# Minibinder contacts on a Lachnospiraceae anti-sigma F factor antagonist

The binder covered a mostly helical surface of the anti-sigma F factor antagonist from Lachnospiraceae. Small serine and glycine residues lay at its centre, flanked by hydrophobic side chains, several lysines and a pair of histidines. The binder was a 73-residue chain with two helices joined by a loop.

Target sequence: MKTENKLEMISPMVKNSGATYRVKEHCLIVELKSDLDHHVSIQVKEHSDRIIQTENIRHVIFDFSNTSFMDSSGIGVIMGRYKQVKFTGGSLAVTGITPPVDRILKISGLYKIIQKYETIKEALNAF

Starting binder: SIVEELEERKEEVLREKRERMDDFLEDKKEILQNGDSSEDEVLDILEELHDIFFFYAERYFRLEEEIEELLAQ

Computed backbone of the complex, before any changes:
């Protein structure tokens, strides 16, 4: 039986971040609210580090539904989260990919190690 | 002011990070885009990219800590 208390789960929300964070079924869901550029990427690293250290996180999902750009820093932070969950046998997935981000993920080689799903629900079901 | 100088250093760190990471990816793009490249080759390159990212992210964070300490005085 899945735990469905997301609305009542009070994870510490970091103010003014370019992303929101929630935990479901040992999965950290990073919902990007702006482009995953060099500023947002550092924020994502710092915030996800804290959540992973204090929660039992096995998997990470990056939701790009509201994001149409990513640069090299975005690739770096995704790789860093991948390394962290892979160390304990987990996986990293991306969802809501737009054509510009899809091209970046392809040319960076990230699709060799991460999976794309259309929705967060599909990614959660695949773990 | 000291805080203003530290804020400027933070922006310099971000500029250098972007340049170094973009230059590194450009240097490696043929390997990354080549379908014949092994997964191990791609992982090694992406790990090095992450190491560059981590180095600059740590410097940025330490500058933020210094500013927070000064503002707390």
């Amino acid at each position: 039986m899945k735990t469905e208390n997301k609305l009542e789960m009070i994870s510490p929300m970091v103010k003014n971040s370019g992303a929101t964070y929630r935990v479901k079924e040992h999965c950290l869901i990073v919902e990007l609210k702006s482009d995953l550029d060099h500023h947002v990427s550092i924020q994502v690293k710092e915030h996800s580090d804290r959540i992973i250290q204090t929660e039992n996180i096995r998997h990470v999902i990056f939701d790009f539904s509201n994001t149409s750009f990513m640069d090299s820093s975005g690739i770096g932070v995704i790789m860093g989260r991948y390394k962290q969950v892979k160390f304990t046998g987990g996986s990293l997935a991306v969802t809501g990919i737009t054509p510009p981000v899809d091209r970046i993920l392809k040319i960076s080689g990230l699709y060799k190690i991460i999976q794309k799903y259309e929705t967060i629900k599909e990614a959660l079901n695949a773990f | 002011s000291i805080v203003e100088e530290l804020e400027e250093r933070k922006e310099e760190v971000l500029r250098e990070k972007r340049e170094r990471m973009d230059d590194f990816l450009e240097d490696k793009k043929e390997i990354l885009q080549n379908g014949d490249s092994s997964e191990d080759e791609v992982l090694d390159i992406l790990e090095e990219l992450h190491d560059i990212f981590f180095f600059y992210a740590e410097r940025y964070f330490r500058l933020e800590e210094e500013i927070e300490e000064l503002l707390a005085q």

All structures and binding outcomes here were computed, not measured. Each variant carried one or more swaps in the binder and was compared with the baseline, the best design up to that point. Swaps were carried forward only where a variant became the new baseline.

## The patch around target Ser73

Swapping Phe53 to Leu greatly reduced predicted binding. From helix 2, the ring had rested against target Ser41, Ile42, Lys45, Ser73, Gly76 and Val77. The variant could not be placed reliably, but the smaller leucine probably gave up some of that packing and offered nothing in return.

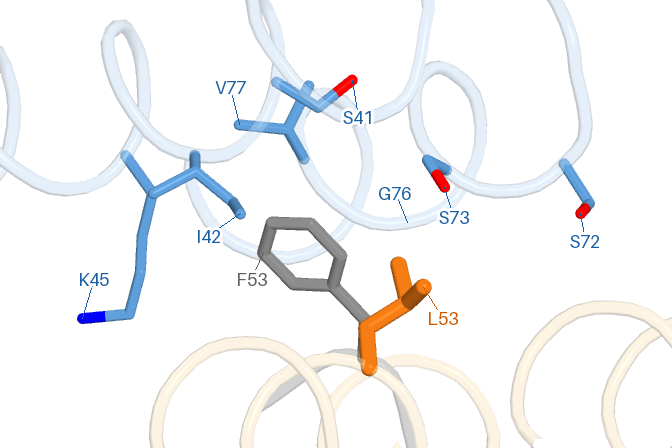
Phe53 to Leu, with the old side chain in gray, the new one in orange and target residues, including Ile42, Ser73 and Val77, in blue. Only one of the repeated predictions is pictured each time, with dashes for its possible hydrogen bonds; a bond that most other predictions lack is treated as absent in the text.

With Arg18 to Ala, Phe53 to Gln and Phe61 to Trp together, the design came out behind in the prediction. Binder Arg18, on helix 1, had formed a salt bridge with target Asp71, and binder Phe61 had leaned on target Glu46. The new pose was uncertain, and no single swap could be blamed.

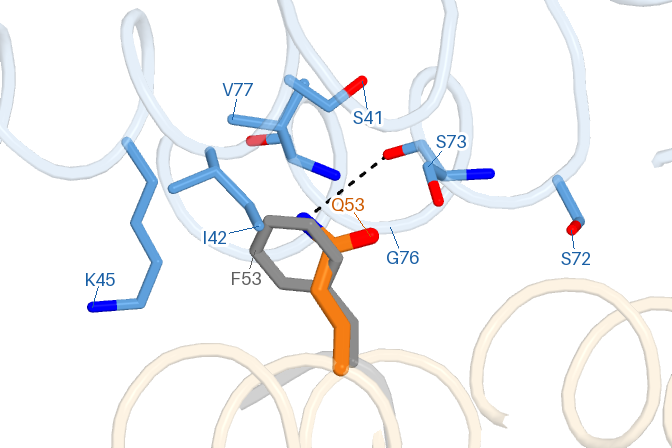
Phe53 to Gln beside target Ile42, Lys45, Ser73 and Gly76.

Ala57 to Asp improved predicted binding and became the baseline. The helix 2 alanine had touched target Lys45, whereas the aspartate hydrogen-bonded to target Ser73. The pose shifted: binder Lys17 gained a salt bridge to target Asp71, binder Leu25 moved from target Ser72 to Ile107, and binder Asp22 lost its hydrogen bond to target Ser72. The benefit may have come from this whole rearrangement.

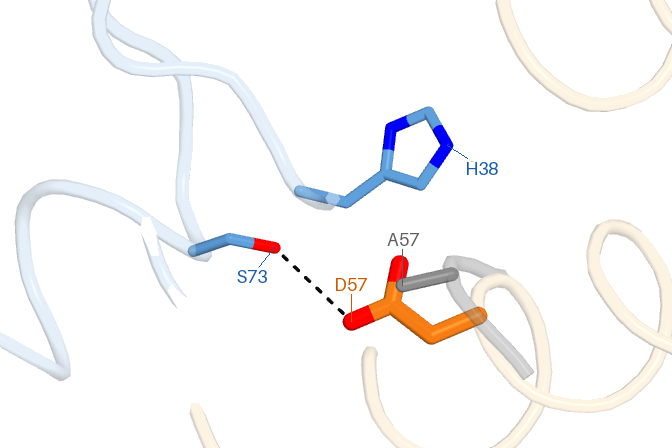
Ala57 to Asp near target His38 and Ser73, with the old binder laid onto the new pose.

## The two ends of the interface

Gln33 to Leu, Tyr60 to Gln and Glu64 to Leu left the next variant far behind in the prediction, with no dependable pose. At one end of the baseline, binder Gln33 met target Ile107. At the other, binder Tyr60 lay against target His38 and His39, and binder Glu64 hydrogen-bonded to the latter, which a leucine side chain cannot do.

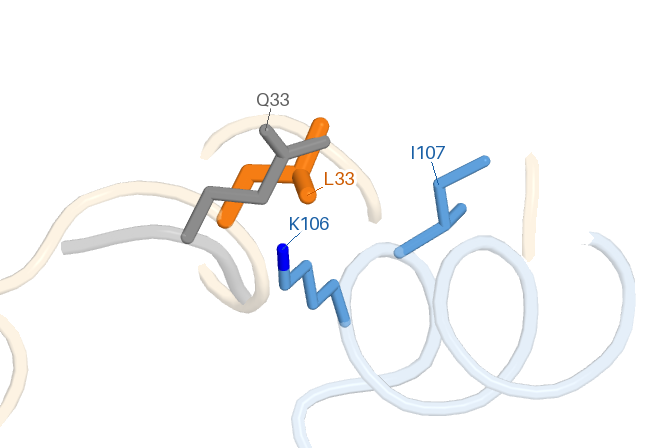
Gln33 to Leu beside target Lys106 and Ile107.

Glu39 to Lys reduced predicted binding. Early in helix 2, the glutamate had made a hydrogen bond to target Tyr82 and a salt bridge to target Lys86. Lysine kept only a contact with target Ile113, and a shift in pose separated binder Lys17 from target Asp71. In this setting, the lost polar pairs were apparently not made up for.

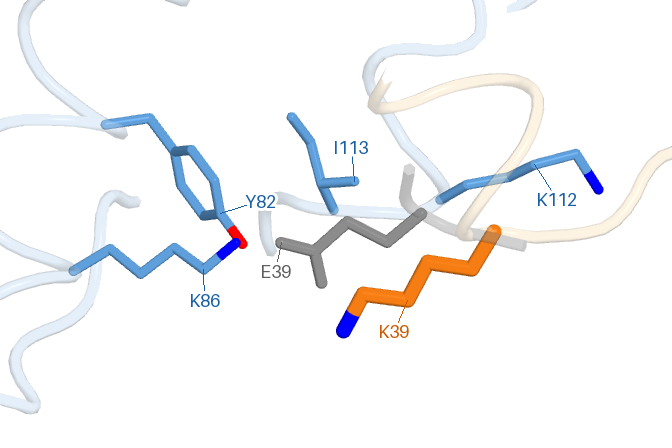
Glu39 to Lys among target Tyr82, Lys86, Lys112 and Ile113.

When Lys17 to Val, Ser38 to Ala and Tyr60 to Leu were combined, predicted binding fell sharply. Binder Lys17 had bonded to target Asp71 and Ser73, while binder Ser38, in the loop, only grazed target Lys112. Losing the lysine's charge or the tyrosine's ring could have mattered, though the pose was too uncertain to tell.

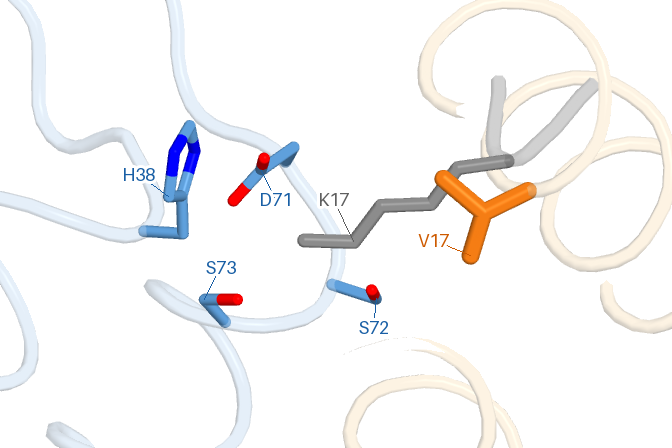
Lys17 to Val near target Asp71 and Ser73, with the variant laid onto the earlier design's pose.

A variant carrying Val42 to Lys, Tyr60 to Ser and Glu64 to His came out far behind in the prediction. Binder Val42 had nestled against target Gly109 and Lys112, where another positive charge might be repelled. The other swaps replaced two partners of target His39, and no clear binding position emerged.

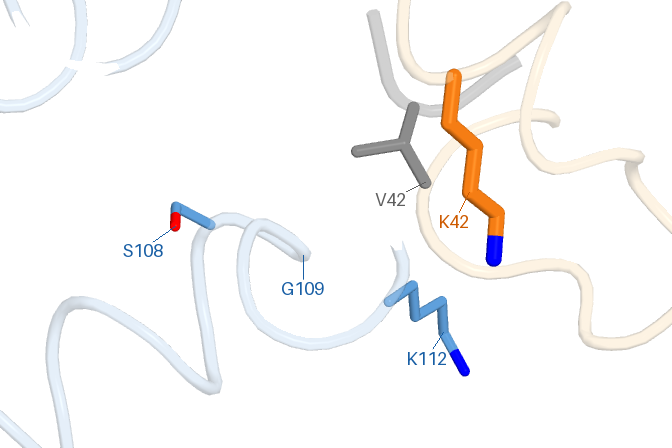
Val42 to Lys beside target Ser108, Gly109 and Lys112.

Arg18 to Met, Leu32 to Phe and Leu46 to Lys greatly reduced predicted binding and left the pose unresolved. Binder Arg18 had no lasting contact in this baseline, and binder Leu32 touched target Ser108. Binder Leu46 sat among target Ile75, Met79, Ser108 and Leu110, a largely hydrophobic site where burying a charge would probably be costly.

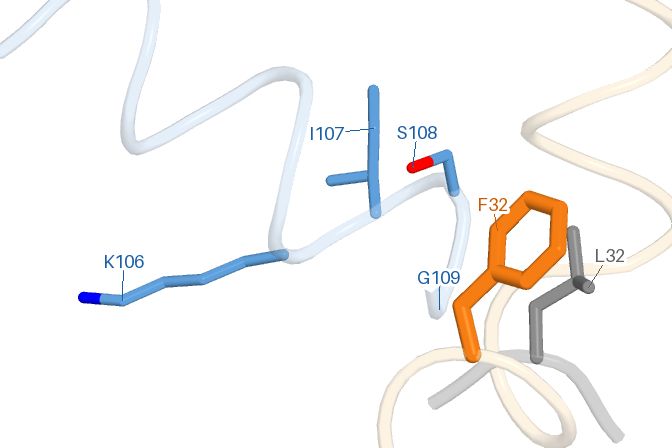
Leu32 to Phe near target Ile107 and Ser108, with the variant laid onto the earlier design's pose.

## Binder helix 2 and the adjoining loop

Phe61 to Leu left predicted binding essentially unchanged. The ring had contacted target His38, His39 and Ile42, while leucine only brushed the first of these. That packing seemed to contribute little in this pose, and the baseline kept phenylalanine.

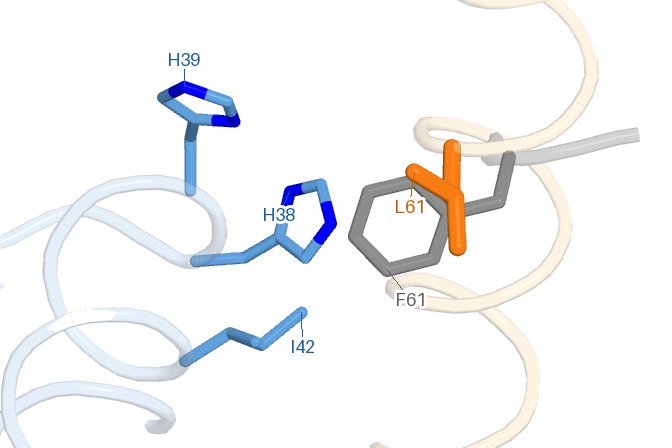
Phe61 to Leu beside target His38, His39 and Ile42.

Together, Gly35 to Trp, Glu39 to Phe and Leu46 to Phe put the design far behind in the prediction. The backbone of binder Gly35, in the loop, had hydrogen-bonded to target Lys112. Bulky rings might have strained that turn or crowded the site around target Met79, but there was no trustworthy pose to check.

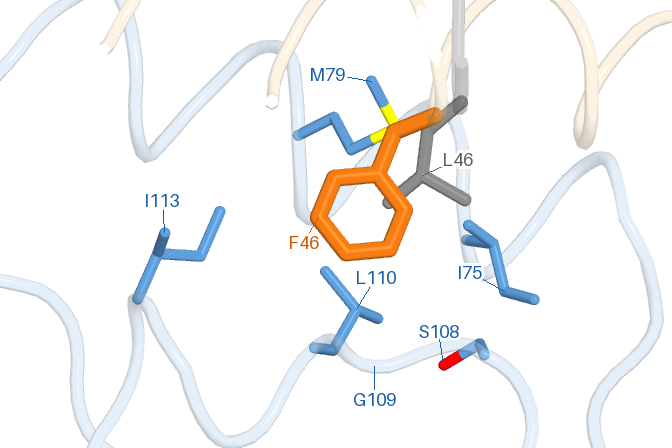
Leu46 to Phe among target Ile75, Met79 and Leu110.

After His50 to Asp, predicted binding was greatly reduced. The aspartate kept the histidine's contact with target Met79 and added a salt bridge to target Lys83. However, the pose moved, parting binder Lys17 from target Asp71 and breaking the hydrogen bond from binder Glu39 to target Tyr82. A favorable local pair may have cost more elsewhere than it gained.

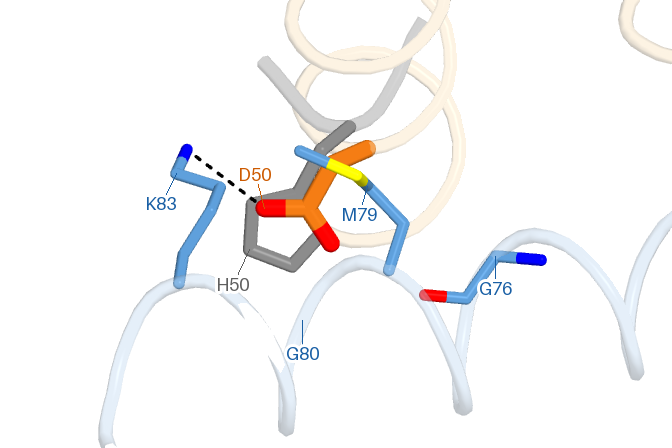
His50 to Asp near target Met79 and Lys83, with the old binder laid onto the new pose.

Asn34 to Tyr came out about level in the prediction and was not kept. The loop asparagine had only skimmed target Lys112, and tyrosine found no steady partner, suggesting a peripheral position. Binder Ser37 lost a backbone hydrogen bond to that lysine, while binder Glu64 gained packing against target His39.

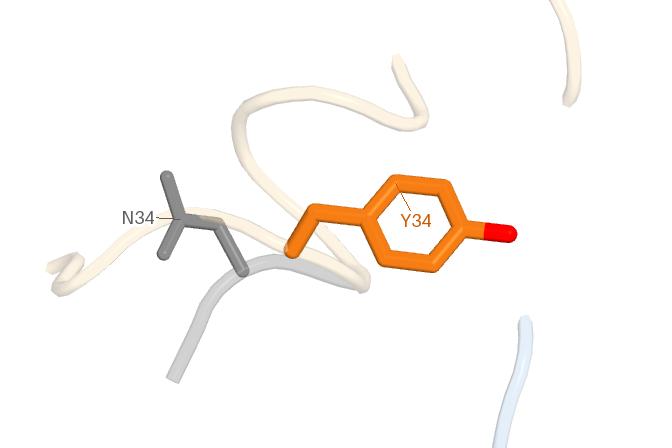
Asn34 to Tyr, with no target residue close enough to be drawn.

Combining Glu39 to Met, Leu46 to Met and Phe61 to Ser sharply reduced predicted binding. Methionine could not reproduce the glutamate's salt bridge to target Lys86, and it may have fitted less snugly than leucine against target Met79 and Leu110. Without a reliable pose, the cause stayed open.

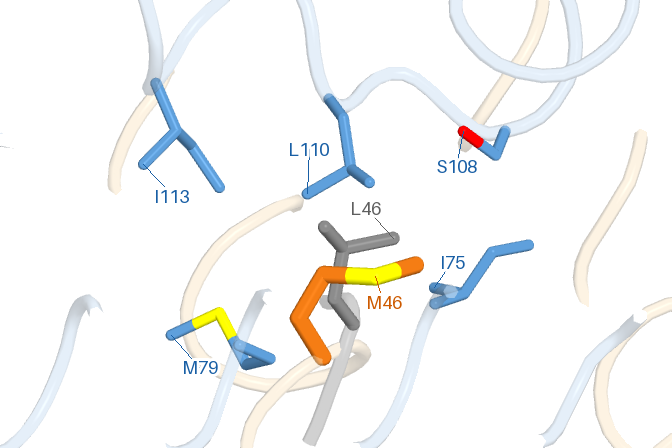
Leu46 to Met among target Ile75, Met79 and Leu110.

The variant with Lys17 to Arg, Leu46 to Val and Phe53 to Leu fell far behind in the prediction and found no definite placement. Charge and hydrophobic character were conserved, so shape may have mattered: at position 17 facing target Asp71, at 46 facing target Met79, or at 53, which in this baseline faced target Ser72.

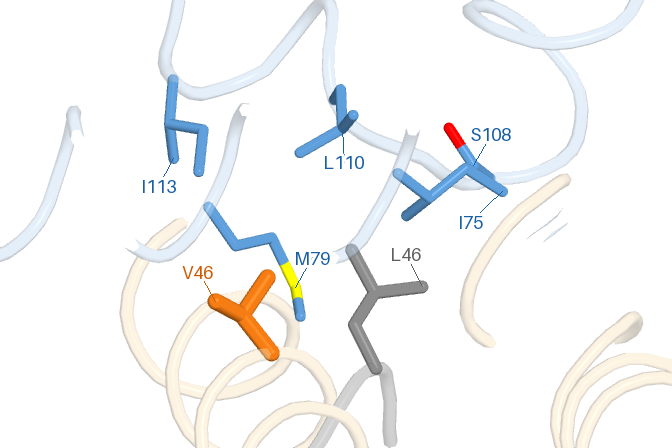
Leu46 to Val among target Ile75, Met79 and Leu110.

With Asn34 to Trp, Glu39 to Ser and Glu47 to Met, predicted binding dropped steeply, and the pose was doubtful. Binder Glu39 and Glu47 had formed salt bridges with target Lys86 and Lys83, respectively. Removing both acids plausibly spoiled the match to this positively charged edge.

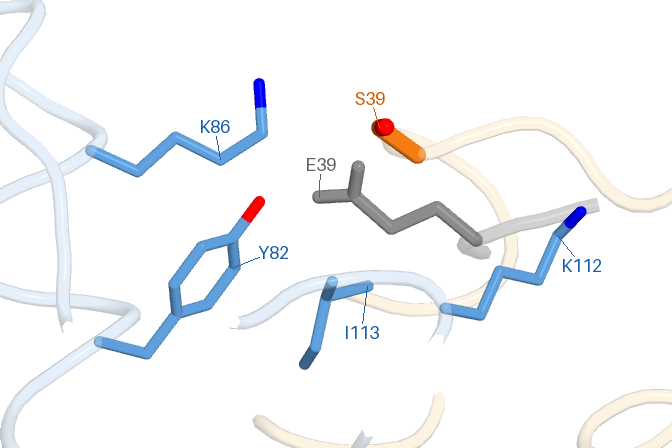
Glu39 to Ser near target Tyr82 and Lys86.

## The span from target Lys83 to Ile42

Glu39 to Lys, His50 to Asp and Phe61 to Trp came out ahead in the prediction, and all three entered the baseline. In a shifted pose, binder Lys39 hardly reached the target, binder Asp50 paired with target Lys83, and binder Trp61 lay across target Ile42, Gln43 and Glu46. Binder Leu14, on helix 1, also gained packing against target His39 and Ile42.

The first two swaps had each reduced predicted binding alone. Their value evidently depended on the combination, perhaps because all three suited the same pose.

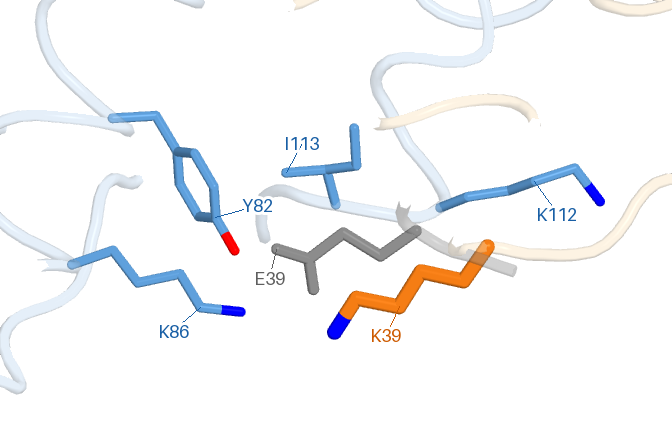
Glu39 to Lys near target Tyr82, Lys86 and Lys112.

Glu8 to Ala, Asp40 to Glu and Trp61 to Tyr greatly reduced predicted binding. Binder positions 8 and 40 had no steady contact before or after. Tyrosine retained only target Glu46, and binder Lys17 and Phe53 also lost touch with target Ile42. Uncovering that isoleucine was a plausible cause, although the tyrosine swap was not tested alone.

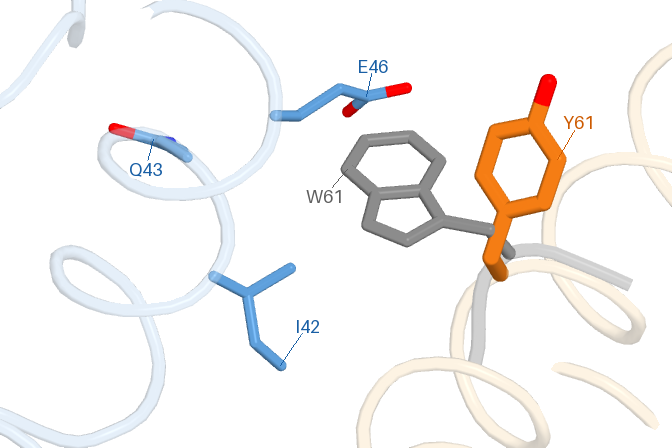
Trp61 to Tyr beside target Ile42, Gln43 and Glu46.

With Phe53 to Gln, Phe54 to Asn and Tyr60 to Trp, predicted binding improved, giving a new baseline. Binder Gln53 packed less widely than the ring had, but its amide hydrogen-bonded to the backbone of target Ser73, an option leucine had lacked. Binder Asn54 turned a glancing contact with target Lys45 into a hydrogen bond, and binder Trp60 kept target Ile42 covered. Glutamine had also appeared in an earlier variant that fell behind, so the credit belonged to the set.

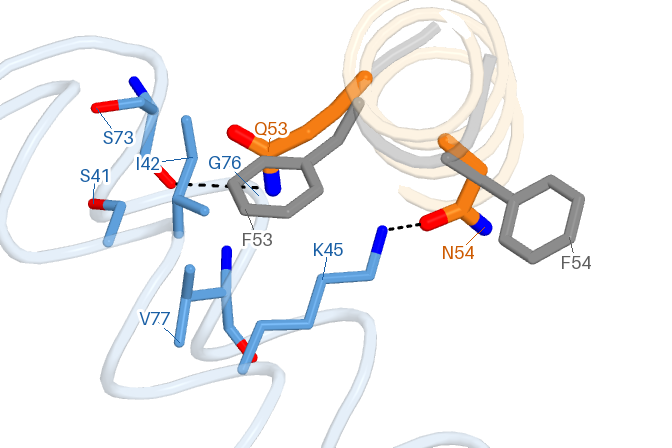
Phe53 to Gln and Phe54 to Asn near target Lys45, Ser73 and Gly76.

Arg18 to Ala, Lys39 to Ala and Asp50 to Glu made little difference to predicted binding, and the baseline stood. The two basic side chains had been at the fringe of the interface. Binder Glu50 preserved the salt bridge to target Lys83, though binder Asp51 lost its own, and binder Gln53 gained a hydrogen bond to the backbone of target Val77. These changes may have cancelled out.

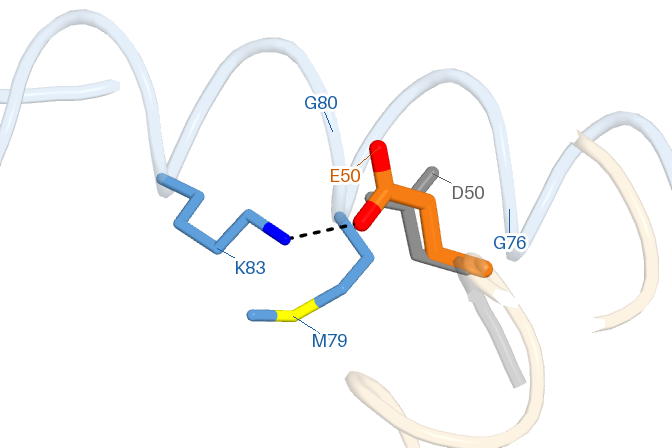
Asp50 to Glu beside target Met79, Gly80 and Lys83.

## The whole interface

The best design carried Glu39 to Lys, His50 to Asp, Phe53 to Gln, Phe54 to Asn, Ala57 to Asp, Tyr60 to Trp and Phe61 to Trp. It came out far ahead of the start in the prediction, with a confidently modelled interface.

Final binder: SIVEELEERKEEVLREKRERMDDFLEDKKEILQNGDSSKDEVLDILEELDDIQNFYDERWWRLEEEIEELLAQ

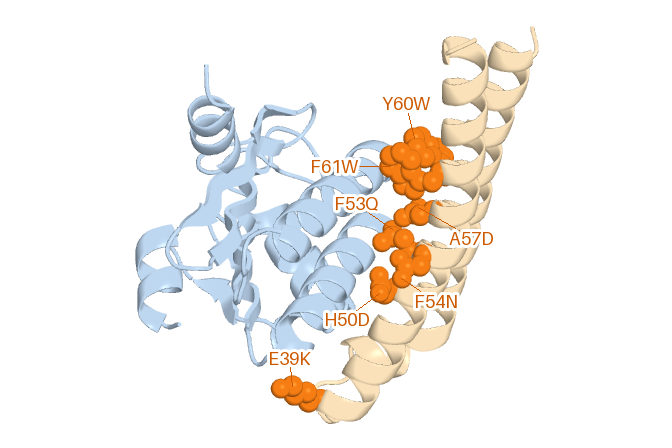
The final complex, with the target in pale blue, the binder in pale orange and side chains that differ from the start as orange spheres.

The predictions favored a binder with aliphatic side chains at positions 42, 43, 46 and 49, covering the patch around target Ile75, Met79, Leu110 and Ile113. Every variant that replaced binder Leu46 fell far behind, though each carried other swaps too. At the other end, large aromatics at binder positions 60 and 61 joined binder Leu14 over target Ile42.

Between these patches, the favored side chains were polar. Acids at binder positions 50 and 51 paired with target Lys83, binder Asn54 and Asp57 engaged target Lys45, and binder Gln53 and Asp22 hydrogen-bonded to target Ser73 and Ser72, respectively.

The predictions argued against leucine at binder position 53 and, less directly, against putting charge into the hydrophobic patch or uncovering target Ile42. Binder Lys39 and Asp50 were disfavored singly and came out ahead only when introduced together with Trp61, so such swaps were best judged as a set.